# Tuning a minibinder against a ribosomal protein N-acetylase

The target is an acetyltransferase from Enterobacterales, a ribosomal protein N-acetylase, and the sequence shown may be just one domain of it.

Target sequence: MVLAMEKEIFVFREVNVKDAKNLIVFFNDLDNTSEFMLLEPEERKTSVEEQTDIIKGFGKDRQMLICEDSKKIVGFIVISRGMFNRNRHLGSIVLGVKKEYRNKGIARTLLDKAQDWSRKNGISRLELTVAIKNTLAIKLYLSSGFIFSGIRTSSLFINGELTDEYYMTKGISETVIDNVANNR

The starting design is a minibinder of 89 residues: SGLTESDKEKIREAVREALEALEGGDPEEAVEILKSVILLPMKDEDFLEIFRLLPLAQMEIAKGNEEKAEELIRETVEAYREAVEDAEQ

Predicted structure:
């Protein structure tokens, strides 16, 4: 039996409006199977029409990249840049991969591609939050060059307990052009 | 724990060097040395404790609280020693 390379099976791309239904299925599964997702099971109520409108709003200020396995969405990353001139250099990220697809390099690849997209759009610093017990995610971010940047105290309520998050940040300083200054 | 014998030795060396830096009056260097081995494959519990302690030590250094920074650095050293002991079960 010949096994395909993981990267040959997985397709990484920007989301488009045709993905709305599959994205809803993916997020519902992720909410049900991940302890560290913000939304609890069944709390997400997004219709296909609403998801389509969200996707139509993506552009140079906010973007979602997805990973597919055989036309099924298995992972995502969202980058959202600052809304104002003083913070447009900053991108906030949210990343998630289905439980059964973890440890296959998907999260790292999504993160790398998000950094590439961010540099092309004049973002020079990334930030995120991560639950303090999410060992897998913390190790991923550390090995990707993120550093501790603060504690967001009692920001989540999980299984009857208040949980802190870490703020983590990374400079992505390969930008040669003064793109942030050009938007003033 | 996934620590190899080489990994354990790297941790022991980092601990020794960090303590030397601390005794030489350089707690910032001690913290940097201890950070250099945090991604070695120790048990999750040990990793999470070390990752909790290092930012606290850095914040106390920034505040100029030398005694507290030293306490936290020594606590981090003990957490690394525990991680090596856990790997030797």

All structures and binding outcomes described here are computed predictions, not measurements.

The binder meets the target mainly through its third helix. On that helix, D44 rests against the target's T135 and forms a salt bridge with K139, while F47 lies across T135, I138, K139 and L142. Next, the binder's L48 touches the target's K133 and T135, F51 meets I138, L142 and Y166, and P55 sits against F148. From a preceding loop, the binder's L39 reaches the target's K139, L142 and S143.

## Trial 1: L48T

L48T weakens predicted binding to the target. The binder's leucine, on helix 3, lies against the target's K133 and T135, whereas the threonine variant has no reliably modelled pose. Threonine is shorter and more polar, so it probably cannot cover the same surface. The starting design remains the best design so far.

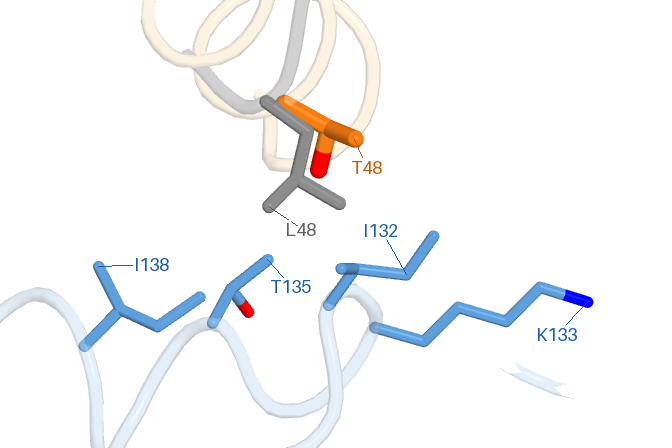
L48T beside target residues I132, K133, T135 and I138, with the old side chain gray, the new one orange and the target's residues blue. Dashes in these pictures mark polar contacts in a single prediction; a bond that most other predictions lack is treated as absent in the text.

## Trial 2: D44T

The D44T change seems to hurt predicted binding badly. Aspartate on helix 3 touches the target's T135 and pairs with the positive charge of K139; with threonine, the binder's placement becomes uncertain. The mutation both removes a charge and adds a branch next to the backbone, and this trial alone cannot separate those effects. It is discarded.

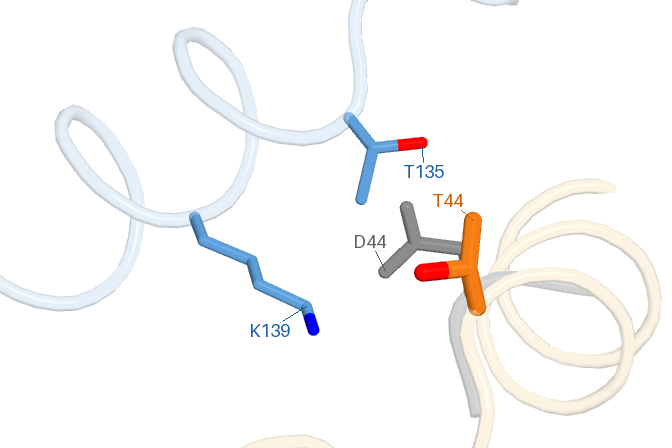
D44T with the target's T135 and K139.

## Trial 3: F47D

With F47D, the binder's predicted affinity falls sharply. The phenylalanine ring spreads over T135, I138, K139 and L142 on the target's helix, and the aspartate variant finds no convincing pose. Although K139 offers an opposite charge nearby, covering this largely nonpolar patch with a carboxylate would probably cost too much in lost water contacts. F47 stays.

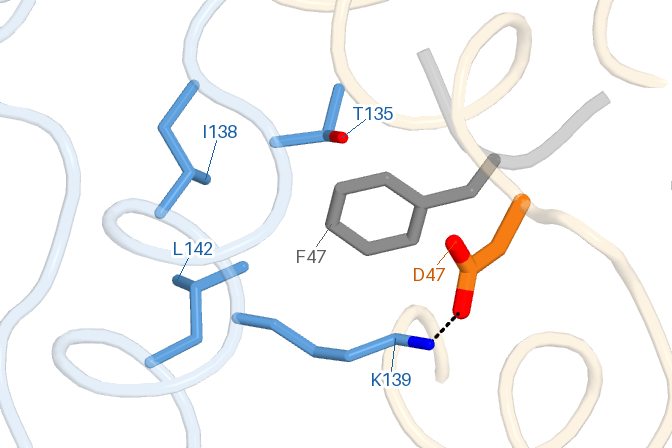
F47D with the target's T135, I138, K139 and L142.

## Trial 4: L39I

Introduced into the binder's loop, L39I gives a predicted affinity that is severely compromised. Leucine nestles against the target's K139, L142 and S143, but no dependable complex emerges with isoleucine. The two are isomers that differ in where the side chain branches, which suggests that shape matters here beyond hydrophobicity. The mutation is dropped.

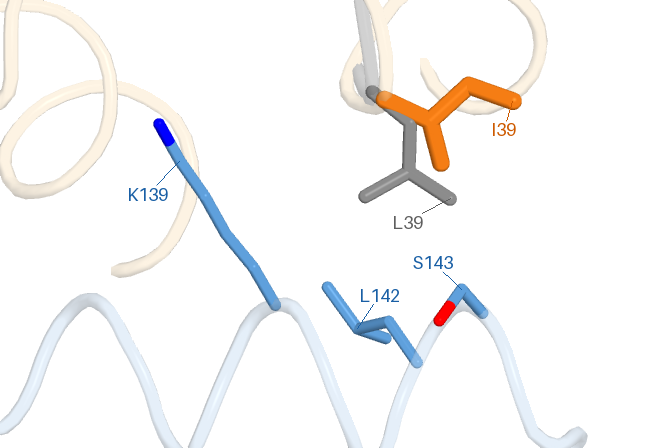
L39I with the target's K139, L142 and S143.

## Trial 5: D44S

As a variant of the best design so far, D44S is predicted to bind about equally well. Serine gives up the salt bridge to the target's K139, but keeps touching T135 and adds a hydrogen bond to it. The charge therefore appears replaceable. Threonine also carries a hydroxyl, so its poor result in trial 2 may come from its extra methyl group fitting badly in this helical position. With no clear gain, D44 is retained.

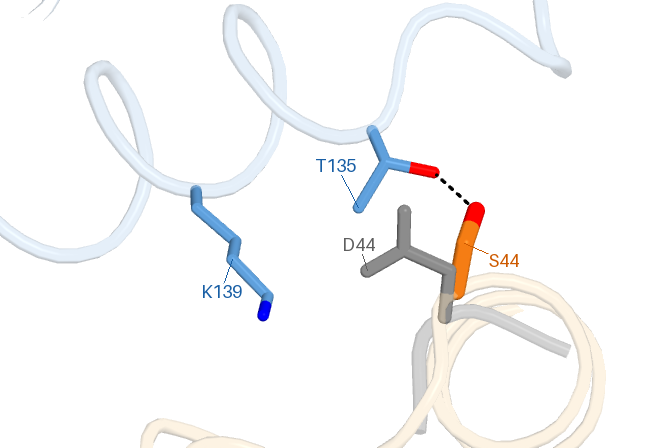
D44S with the target's T135 and K139.

## Trial 6: L39K

L39K greatly weakens predicted binding. The loop's contacts with the target's K139, L142 and S143 give way to an unresolved pose. Lysine lacks leucine's compact, forked tip and would bring a positive charge near the target's K139, and either could be costly. The starting design stands.

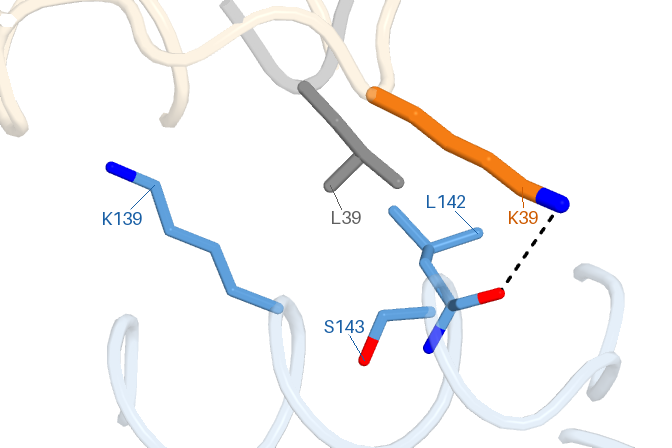
L39K with the target's K139, L142 and S143.

## Trial 7: F51L

The F51L change seems to do serious harm to predicted binding. Phenylalanine on helix 3 links I138 and L142 on the target's helix with Y166 on a strand, while the leucine variant cannot be placed with confidence. Leucine is still hydrophobic, so the site probably needs the reach and flat face of a ring. F51 is kept.

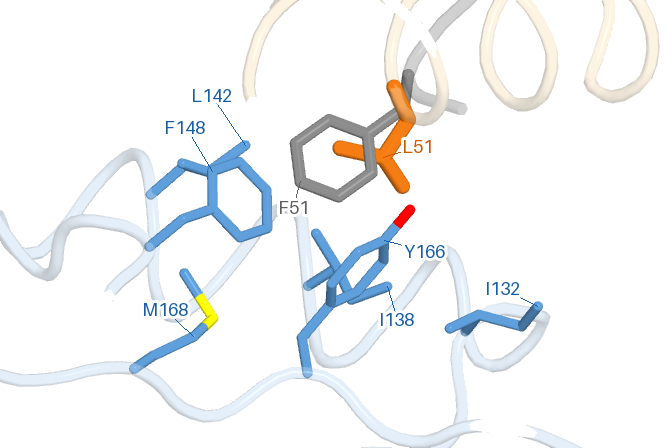
F51L among the target's I132, I138, L142, F148, Y166 and M168.

## Trial 8: L39A

When the binder carries L39A, its predicted affinity drops steeply. A lone methyl group replaces the side chain that reaches the target's K139, L142 and S143, and again no trustworthy pose results. With a reshaped, a charged and a shortened side chain all faring poorly, leucine's particular fit is the likeliest explanation. The mutation is set aside.

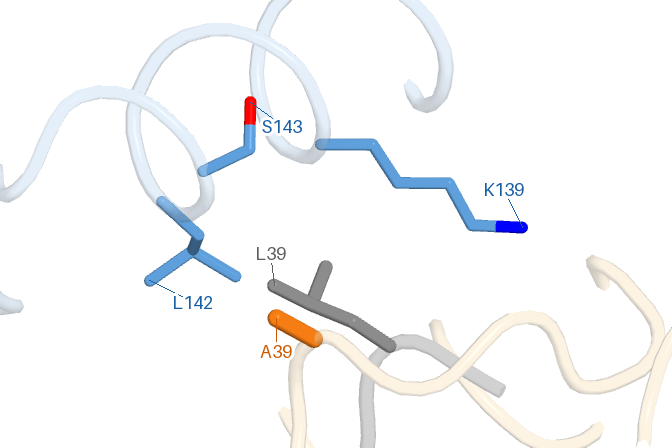
L39A with the target's K139, L142 and S143.

## Trial 9: A79V

Introduced into the binder, A79V gives an improved predicted affinity. The position lies on helix 4, and neither alanine nor valine makes lasting contact with the target, so the contacts do not explain the gain. The larger side chain might steady the binder's own fold, but that is conjecture. The A79V variant becomes the best design so far.

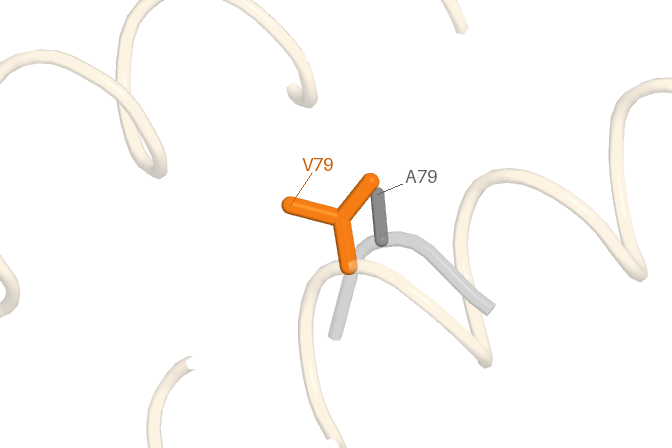
A79V, with no target residue close enough to be drawn.

## Trial 10: P55N

As a variant of the best design so far, P55N is predicted to be a much stronger binder. Asparagine lies against the target's F148, just as proline does. Elsewhere, the binder's F51 loses a contact that it makes with the target's M168 in the A79V design.

The backbone offers a possible explanation. Proline has no amide hydrogen to donate and tends to kink a helix, so replacing it may let helix 3 settle better along the target. Consistent with that, the binder's Q58 now touches the target's F148, and M59 touches F148 and I151. P55N is carried forward along with A79V.

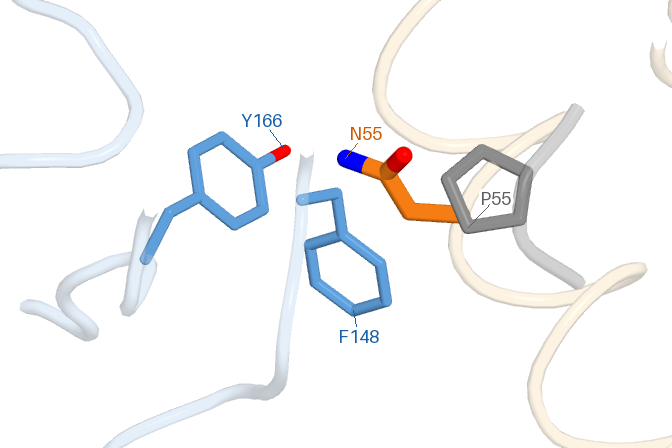
P55N with the target's F148 and Y166.

## Trial 11: M42Q

M42Q weakens predicted binding by a wide margin. This loop methionine only grazes the target's K139, and glutamine makes no persistent contact. The binder's L39 also loses its hold on the target's L142. Methionine may therefore help position the loop, a job that a polar side chain of similar length does poorly. M42 stays.

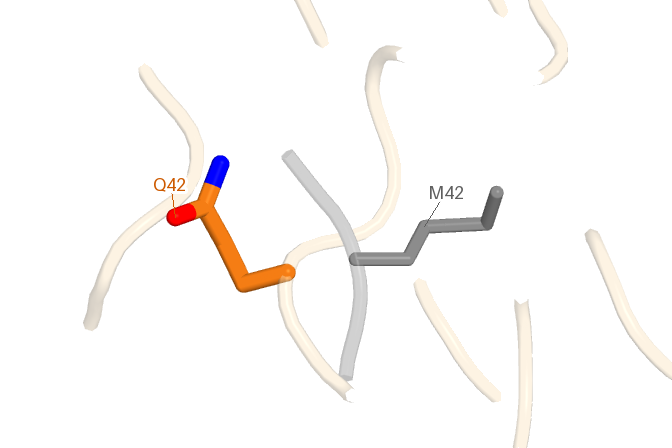
M42Q, with no target residue near enough to be shown.

## Trial 12: L39I

The L39I change, now made alongside A79V and P55N, again seems to hurt predicted binding greatly. Leucine touches the target's K139, L142 and S143, whereas isoleucine keeps no stable contact with the target. The gains elsewhere apparently cannot make up for a different shape here, and the mutation is rejected.

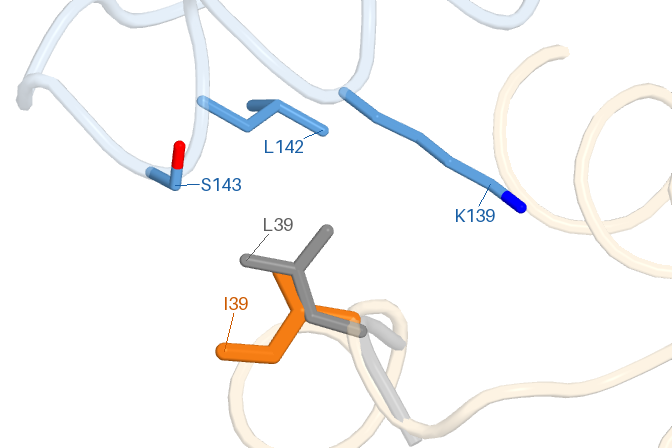
L39I in the updated binder, with the target's K139, L142 and S143.

## Trial 13: F51Q

With F51Q, predicted affinity falls a long way. The ring that meets the target's I138, L142 and Y166 becomes a flexible polar amide, and the model settles on no clear pose. Together with F51L, this suggests that the site wants a broad aromatic surface, which neither substitute supplies. The best design so far is unchanged.

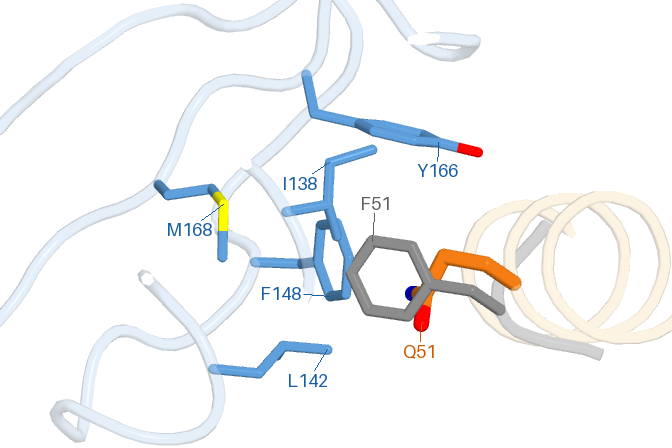
F51Q among the target's I138, L142, F148, Y166 and M168.

## Trial 14: A62Q

Introduced into helix 3, A62Q gives a predicted affinity that is essentially conserved. Neither side chain consistently touches the target. Both residues suit a helix, which may be why the swap is tolerated. It is not carried forward.

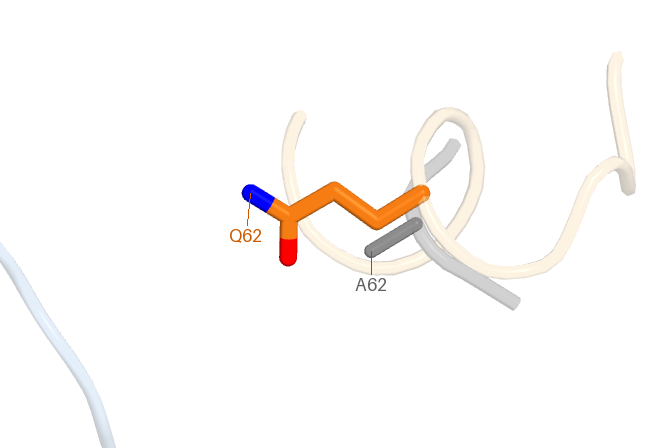
A62Q, with no target residue within drawing range.

## Trial 15: R52W

As a variant of the best design so far, R52W is predicted to be about as effective a binder. Arginine on helix 3 only brushes the target's Y166, while tryptophan lies against I132, I151 and Y166. A large ring suits those neighbours chemically, yet the extra contact brings no clear gain, for reasons the contacts do not reveal. R52 is retained.

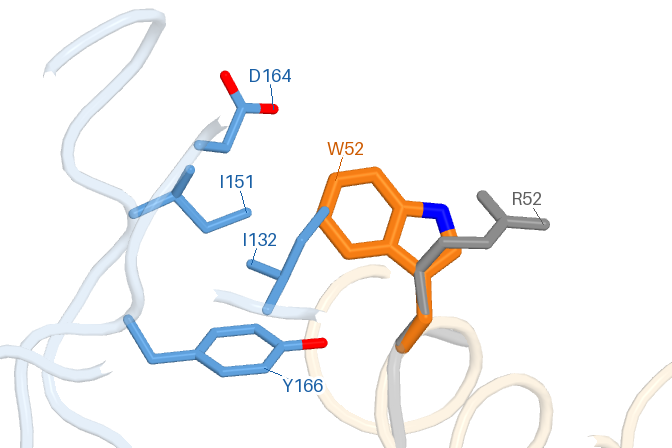
R52W with the target's I132, I151, D164 and Y166.

## Trial 16: S6E

S6E leaves predicted binding roughly unchanged. The position is on helix 1, and neither serine nor glutamate engages the target in a sustained way, so the added charge probably has little bearing on the interface. The mutation is not kept.

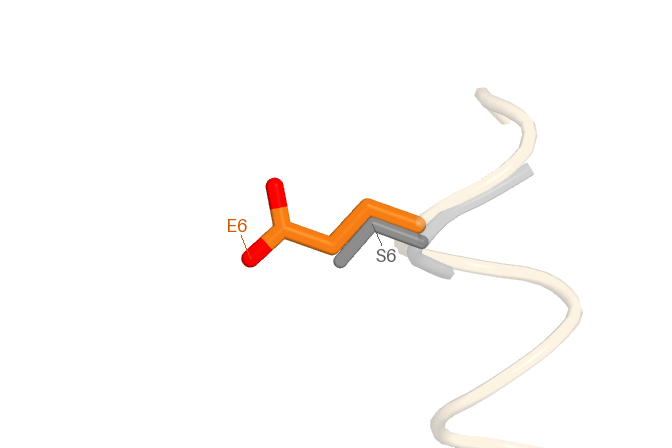
S6E, with no target residue close enough to appear.

## The resulting design

The best design overall carries P55N and A79V. It is predicted to bind far better than the starting design, with a confidently modelled interface.

Its sequence is: SGLTESDKEKIREAVREALEALEGGDPEEAVEILKSVILLPMKDEDFLEIFRLLNLAQMEIAKGNEEKAEELIRETVEVYREAVEDAEQ

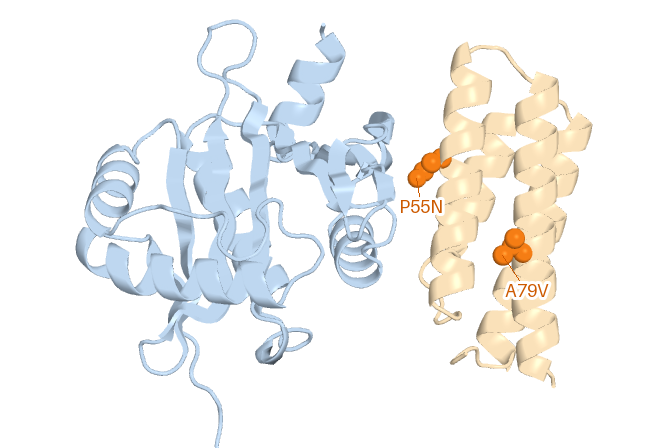
The whole final complex, with the target pale blue, the binder pale orange and the side chains that differ from the start as orange spheres.

## What this target wants from a binder

The predictions favor nonpolar side chains of the right shape against the target's helix around I138 and L142. On the binder, that means phenylalanine at 47 and 51 and leucine at 39 and 48. They disfavor aspartate at 47, leucine or glutamine at 51, threonine at 48, and isoleucine, lysine or alanine at 39. Methionine at 42 is preferred to glutamine, possibly because it supports the loop.

At binder position 44, the predictions accept a small polar partner for the target's T135, either aspartate with its salt bridge to K139 or serine with its hydrogen bond to T135, but not threonine. Further along helix 3, they strongly favor asparagine over proline at 55, in a design where N55, Q58 and M59 meet the target's F148 and M59 also reaches I151. Away from the interface, valine is favored over alanine at 79, while the mutations tried at 6 and 62, like the added bulk at 52, make little predicted difference.